The target is a TapY2 family type IVa secretion system protein from Shewanella.

Target sequence: MKLLPLFIVGLTFSITAYGDELPITYKCFIETQHGADIANFSWLENDLVKEQAAILTQDVSTMTGKRGVVRHIDECVKLDQKFKSKIANKIDQEITQ

Starting antibody Fv, numbered sequentially along each chain: VH: QVQLLESGAELARPGASVKLSCKASGYTFSRYVMQWVRQRPGQGLEWIGAIVPHLGYARYSQKFKGKATLTADTSSSTASMQLSSLASEDSAVYYCARDNPDDSYWGQGTSVTVSS VL: DIQMTQSPSSLSASLGGKVTITCKANQDVSNRLAWYQHKPGKGPRLLIYYASNLASGISSRFSGSGSGRDYSFSISNLEPEDAATYYCLQRYRDPSTFGGGTKLEIK

Predicted structure:
């Protein structure tokens, strides 16, 4: 029976487990050509402003419609958080039903 | 009704700076991207850059980095572009636009003339 | 940056006729392609978006087609007010880039 070195892995774990390298899922309340909608994105937290700017004027997959142009973004929050807007939270609840 | 009203014509000397303005009305200014485009005499349209007022984030084509500076004042619903170190090749008509793929509104254009 | 090659650079056509203008991208732009009309003293006017969708309030005499890298734009039943310069614009990658333009004269 071969016994291989069992513990070399413990010495090679690295600092790359930093949380800032792990994407966070955001839900964004947006206006599209089809009206108000919610879209999900996976972004690094440090890139939140840059990533929001990058989706503006682009079409995205949305949670209530198919594809929509992001005309503006009202609010992005983490997936497990509520929006400040009551309208956004109502749409979010309808999606999750 | 969406309207974009650009500032009046500018005459400038080489090496000077000018600031062009674009006053928006008929929509919530802070929420939409404002884009800037120019046309030099006898040339086609060139995209300069865009600003997202509520994010305070501007982006530029590589050609205009260091030449153009985009700002937005949400209290006055005014987007502005400063052109620095003016040279004769900066003589052009400059447009502001709220330009989405499906929904497009443009200013009337501001003429900038750089001459000695 | 994505390069847009627009052809022809100019053309003349008769009233009631039809013209076709092309744009070729140096890479796939996935139908994020618009067509604009530009007349002196005015801002550009959106005619076609997503390669083939007619913008609101635009006559069905204007049409667009294509995919990938190759796109076409047509005007049928030419009218005097169609005399203008026409541009394609890609919106697939930042920065957005225009084609070189096509000046249309109506005889």
């Amino acid at each position: 029976m071969k016994l291989l070195p069992l513990f070399i892995v413990g010495l090679t774990f690295s600092i790359t487990a930093y949380g800032d390298e792990l994407p966070i899922t955001y839900k964004c309340f947006i206006e599209t050509q089809h009206g108000a909608d919610i879209a999900n994105f996976s972004w690094l937290e440090n890139d939140l402003v840059k990533e929001q700017a990058a989706i503006l004027t682009q079409d995205v997959s949305t949670m209530t419609g198919k594809r929509g142009v992001v005309r503006h973004i009202d609010e992005c929050v983490k997936l497990d958080q509520k929006f400040k807007s009551k309208i956004a939270n109502k749409i979010d609840q309808e999606i999750t039903q | 009704q969406v309207q974009l009203l650009e500032s009046g014509a500018e005459l400038a000397r080489p090496g000077a700076s000018v600031k062009l303005s674009c006053k928006a009305s008929g929509y919530t200014f802070s929420r939409y991207v404002m884009q800037w485009v120019r046309q030099r005499p006898g040339q086609g349209l060139e995209w300069i850059g865009a600003i997202v007022p509520h994010l305070g984030y501007a982006r530029y084509s590589q050609k205009f980095k260091g030449k153009a500076t985009l700002t937005a004042d949400t209290s006055s619903s005014t987007a502005s572009m400063q052109l620095s170190s003016l040279a004769s090749e900066d003589s052009a008509v400059y447009y502001c636009a709220r330009d989405n793929p499906d929904d497009s509104y443009w200013g009337q254009g501001t003429s900038v003339t750089v001459s000695s | 940056d994505i390069q847009m090659t627009q052809s022809p650079s100019s053309l003349s056509a008769s009233l009631g006729g039809k013209v076709t203008i092309t744009c070729k991208a140096n890479q796939d732009v996935s139908n994020r392609l618009a067509w604009y009309q530009h007349k002196p003293g005015k801002g550009p006017r959106l005619l076609i978006y997503y390669a083939s969708n007619l913008a609101s309030g635009i006559s069905s005499r204007f049409s667009g087609s294509g995919s990938g890298r190759d796109y076409s734009f047509s005007i049928s039943n030419l009218e005097p007010e169609d005399a203008a310069t026409y541009y394609c614009l890609q919106r697939y990658r930042d920065p957005s880039t225009f084609g070189g333009g096509t000046k249309l004269e109506i005889k």

All structures and binding effects here are model predictions, and experiments might show otherwise.

The first candidate carries heavy-chain D99N and D102S and shows a large predicted loss against the starting design, which remains the template. Asp102 forms a salt bridge with target Arg71 and rests against Val69, whereas Asp99 only grazes target Thr57. Losing the bridge is a plausible cause, but the candidate cannot be placed reliably on the target, so its own contacts are unknown.

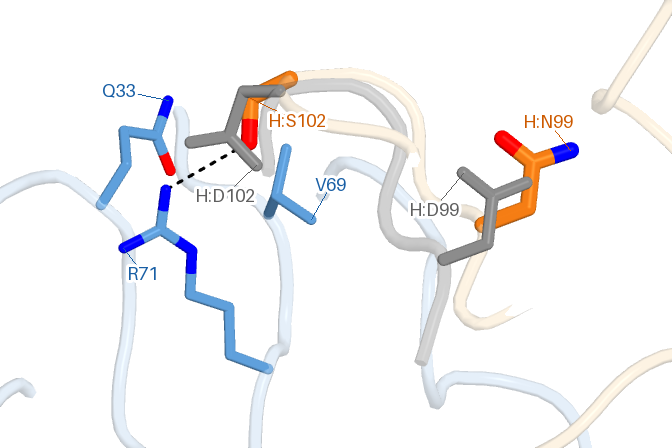
Heavy-chain D102S and D99N near target Gln33, Val69 and Arg71, with old side chains gray, new ones orange and target residues blue. Throughout, dashed lines are the polar contacts of just the one model drawn; only those that persist from model to model count as bonds in the text.

Heavy-chain L55Y with N100F leaves predicted affinity about unchanged, and neither swap is kept. Phe100 extends the contact of Asn100 with target Arg71 to Thr57 and Val69. Tyr55, however, gives up the leucine's packing against target Gln52 and Ala53 and merely brushes Ile73. The two effects may cancel.

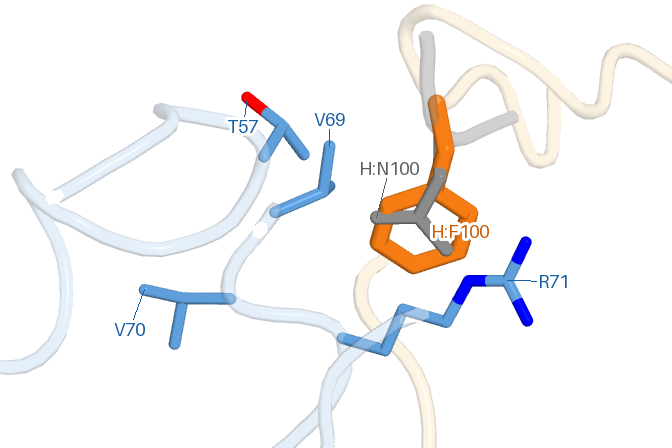
Heavy-chain N100F beside target Thr57, Val69 and Arg71.

Combining heavy-chain N100I, D103L and S104E is computed to be unfavorable. In the template, Asn100 and Asp103 both lie against target Arg71, while Ser104 has no stable partner. Removing an acid beside that arginine may be costly, although no dependable pose confirms it.

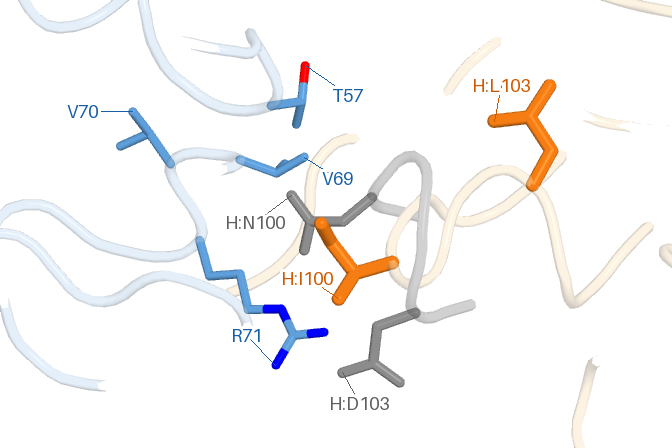
Heavy-chain N100I and D103L near target Thr57, Val69 and Arg71.

Heavy-chain Q35T and L55F with light-chain R91H make a poorer predicted binder, of uncertain placement. Gln35 hardly reaches the target, but Leu55 sits against its helix and Arg91 makes a backbone hydrogen bond to target Gln58. Disturbing either site could explain the loss.

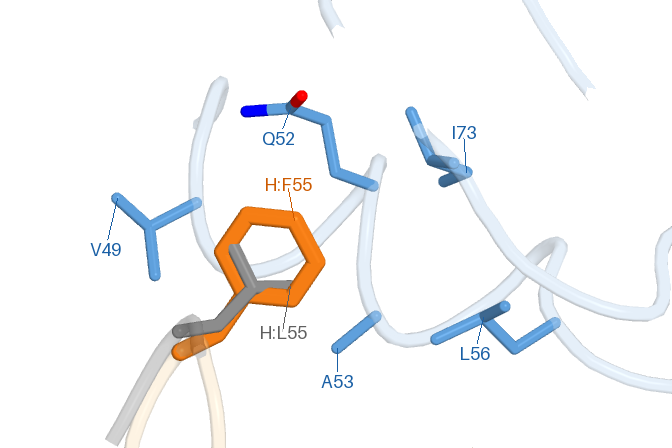
Heavy-chain L55F among target Val49, Gln52, Ala53 and Leu56.

With heavy-chain V52L and D102L, predicted affinity is lower. Val52 fits against target Ala53 and Leu56, where a longer side chain might crowd, and Leu102 has no charge to pair with target Arg71. The new contacts are unresolved.

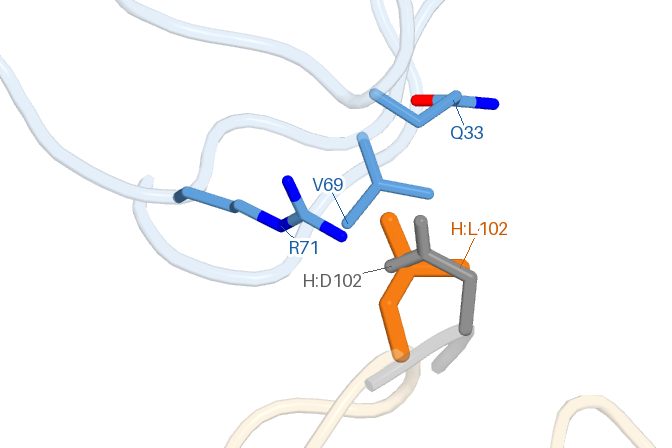
Heavy-chain D102L beside target Gln33, Val69 and Arg71.

Heavy-chain Y57E, R59D and N100D bring a large predicted loss and no trustworthy pose. The Tyr57 ring covers target Val49, Lys50 and Ala53, Arg59 skims target Ala53 and Thr57, and Asn100 meets target Arg71. Despite the basic residues nearby, acids probably substitute poorly for this packing, since carboxylates are costly to bury.

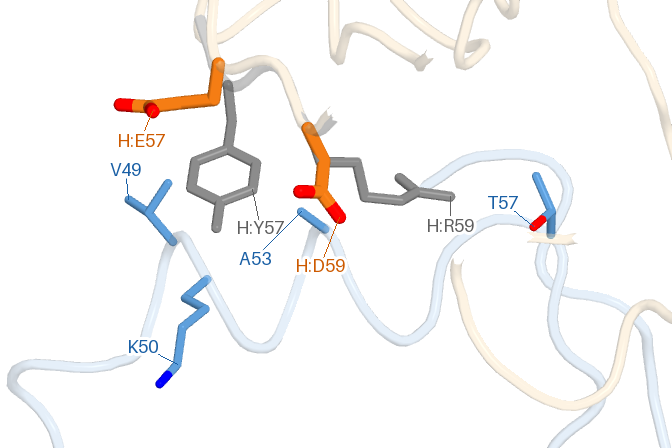
Heavy-chain Y57E and R59D, overlaid on the template's pose, near target Val49, Lys50, Ala53 and Thr57.

The pairing of heavy-chain Y32N and D102N is computed to be strongly unfavorable. Tyr32 normally leans on target Arg71 and His72, so both swaps alter partners of Arg71. Asn102 keeps the aspartate's shape without its charge, which suggests that charge matters, but the pose is uncertain and the missing ring could also be responsible.

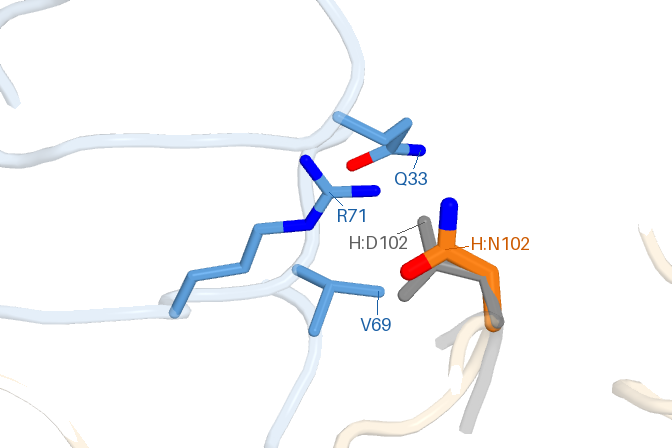
Heavy-chain D102N, overlaid on the template's pose, near target Gln33, Val69 and Arg71.

Heavy-chain V33L and H54Y with light-chain R32K give a predicted gain, and this candidate becomes the template. His54 scarcely reaches target Ile73, whereas Tyr54 hydrogen-bonds to target Gln52. Leu33 keeps the valine's contact with target Thr57 but not Leu56. Light-chain Lys32 loses the arginine's salt bridge to target Asp59, but also its close approach to the like-charged Arg67. Heavy-chain Arg59 gains a hydrogen bond to the backbone of target Ala53. New hydrogen bonds and reduced repulsion may both contribute.

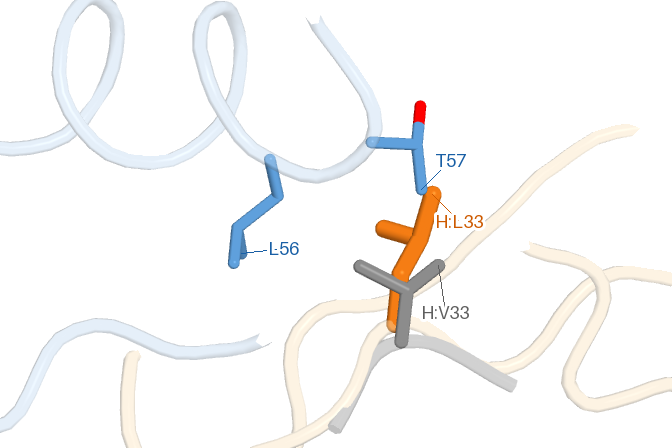
Heavy-chain V33L beside target Leu56 and Thr57.

Adding heavy-chain Y32N and light-chain R91F lowers predicted affinity and leaves the binding mode unclear. Arg91 only grazes target Gln58 in this template, while Tyr32 still lies against target Arg71 and His72. A second loss involving Y32N suggests that the ring is useful, without isolating its effect.

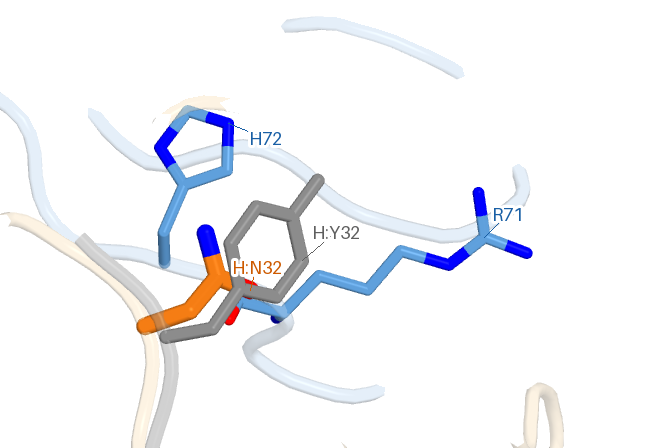
Heavy-chain Y32N beside target Arg71 and His72.

The candidate with heavy-chain Y57M and R59Y and light-chain R91N is a much poorer predicted binder. It replaces the ring covering target Val49, Lys50 and Ala53, the arginine bonded to the Ala53 backbone, and a marginal contact with target Gln58. No reliable pose emerges, but flexible methionine may cover the helix less well than tyrosine.

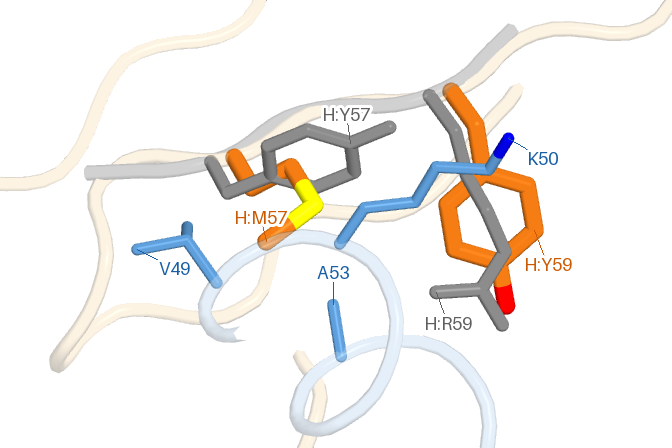
Heavy-chain Y57M and R59Y, overlaid on the template's pose, near target Val49, Lys50 and Ala53.

Heavy-chain R31S, R59V and D102Y produce a large predicted loss. The new side chains, whose placement is unsettled, cannot reproduce the salt bridges from Arg31 to target Asp74 and from Asp102 to target Arg71, or the Arg59 hydrogen bond. Lost charge pairing is a likely explanation.

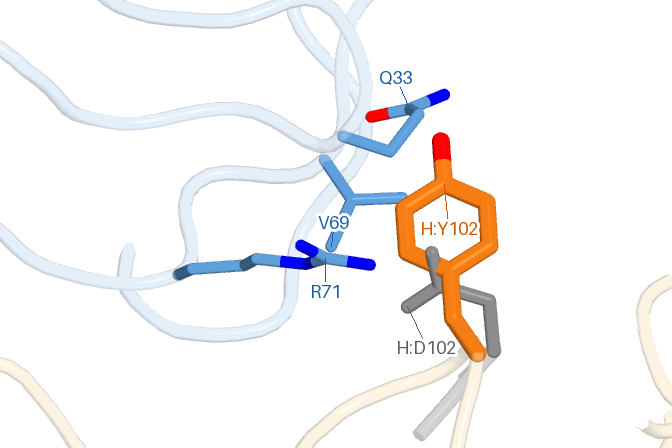
Heavy-chain D102Y, overlaid on the template's pose, near target Gln33, Val69 and Arg71.

With heavy-chain L55F and P101V and light-chain R91K, predicted affinity is far lower. Leu55 nestles against target Val49, Gln52 and Ala53, Pro101 meets target Thr57 and Val69, and Arg91 skims target Gln58. An aromatic ring at 55 or a branched residue at 101 may fit badly, but without a credible pose the cause stays open.

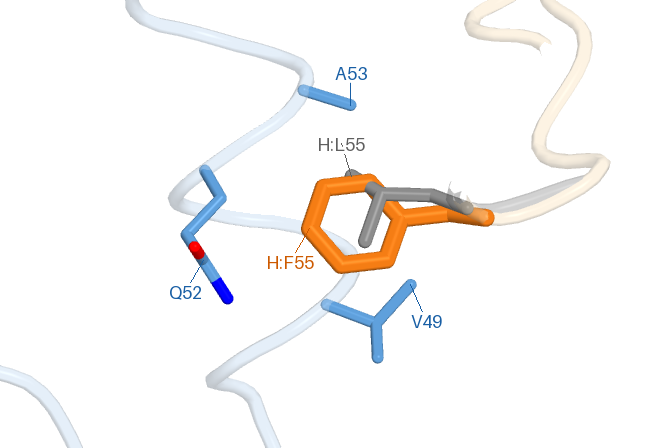
Heavy-chain L55F beside target Val49, Gln52 and Ala53.

Heavy-chain N100I with P101G yields a large predicted gain, and both swaps enter the template. Ile100 lies against target Arg71 as asparagine does, and Gly101 retains little of the proline's contact with target Thr57 and Val69, so local packing does not explain the result. Elsewhere, heavy-chain Arg31 gains a salt bridge to target Glu31 and hydrogen bonds to His72, while some contacts disappear, including the bond from heavy-chain Tyr54 to target Gln52. Glycine may let CDR-H3 relax and the antibody settle differently, although it is never tested alone.

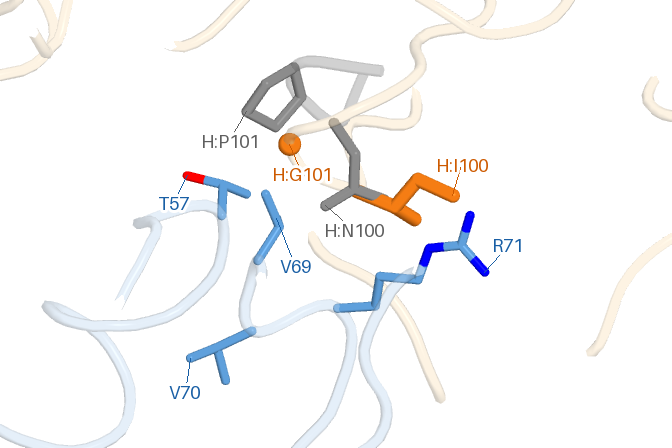
Heavy-chain N100I and P101G near target Thr57, Val69 and Arg71.

Heavy-chain R59L with light-chain S96L is computed to be favorable and is carried forward. Leu59 trades the arginine's hydrogen bond to the backbone of target Ala53 for packing against that residue, whose methyl group plausibly suits a nonpolar neighbor. Neither serine nor leucine at light-chain 96 contacts the target steadily, so any effect there is probably indirect. Light-chain Arg91 also gains packing against target Thr57 as heavy-chain Asp99 loses it.

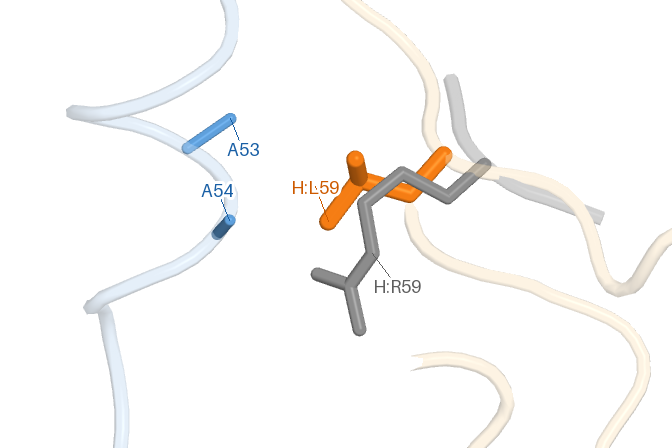
Heavy-chain R59L beside target Ala53 and Ala54.

Heavy-chain Y54N and D102G with light-chain R91H make a far poorer predicted binder, with no well-defined pose. In this template, Tyr54 touches target His72 and hydrogen-bonds to the Ile73 backbone, Asp102 pairs with target Arg71, and Arg91 hydrogen-bonds to target Thr57 and Gln58. The shorter replacements probably cannot maintain all these interactions.

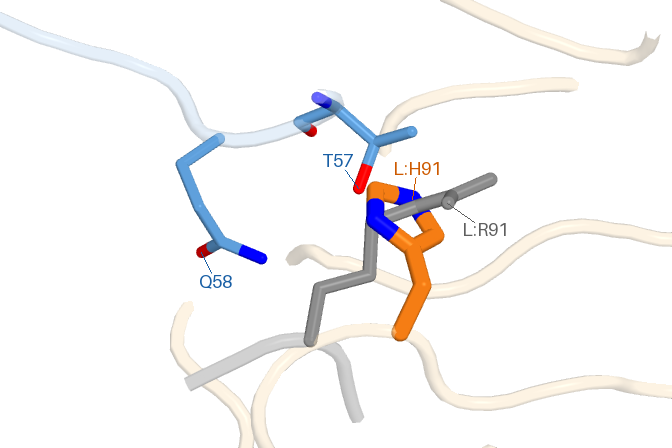
Light-chain R91H beside target Thr57 and Gln58.

The best design overall carries heavy-chain V33L, H54Y, R59L, N100I and P101G with light-chain R32K and S96L, and its predicted affinity is far higher than that of the start.

Final sequence: VH: QVQLLESGAELARPGASVKLSCKASGYTFSRYLMQWVRQRPGQGLEWIGAIVPYLGYALYSQKFKGKATLTADTSSSTASMQLSSLASEDSAVYYCARDIGDDSYWGQGTSVTVSS VL: DIQMTQSPSSLSASLGGKVTITCKANQDVSNKLAWYQHKPGKGPRLLIYYASNLASGISSRFSGSGSGRDYSFSISNLEPEDAATYYCLQRYRDPLTFGGGTKLEIK

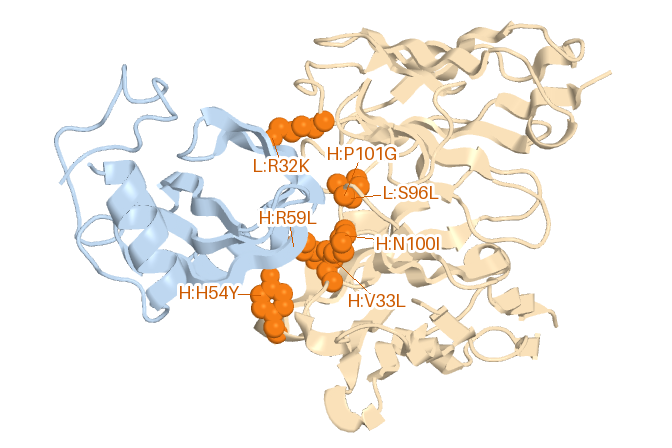
The final complex, with the target pale blue, the binder pale orange and side chains that differ from the start as orange spheres.

The predictions favor complementary charges along the target's strands: heavy-chain Asp102 opposite target Arg71, and heavy-chain Arg31 opposite target Glu31 and Asp74. Around these, heavy-chain Tyr32, Tyr54 and Ile100 supply aromatic or aliphatic packing over target Arg71 and His72, with Ile100 favored in combination with Gly101. Along the target's helix and the adjoining Leu56 and Thr57, they favor heavy-chain Tyr57 and aliphatic residues at heavy-chain 33, 52, 55 and 59. Light-chain Lys32, Tyr49, Tyr50 and Arg91 add hydrogen bonds around target Gln33, Thr57 to Asp59, and Arg67.

The predictions argue against replacing heavy-chain Asp102, Tyr32 or Tyr57 or light-chain Arg91, since every candidate that does so shows a predicted loss, and no candidate with an aromatic residue at heavy-chain 55 shows a gain. Because all swaps are made in groups, these preferences are inferences from combinations.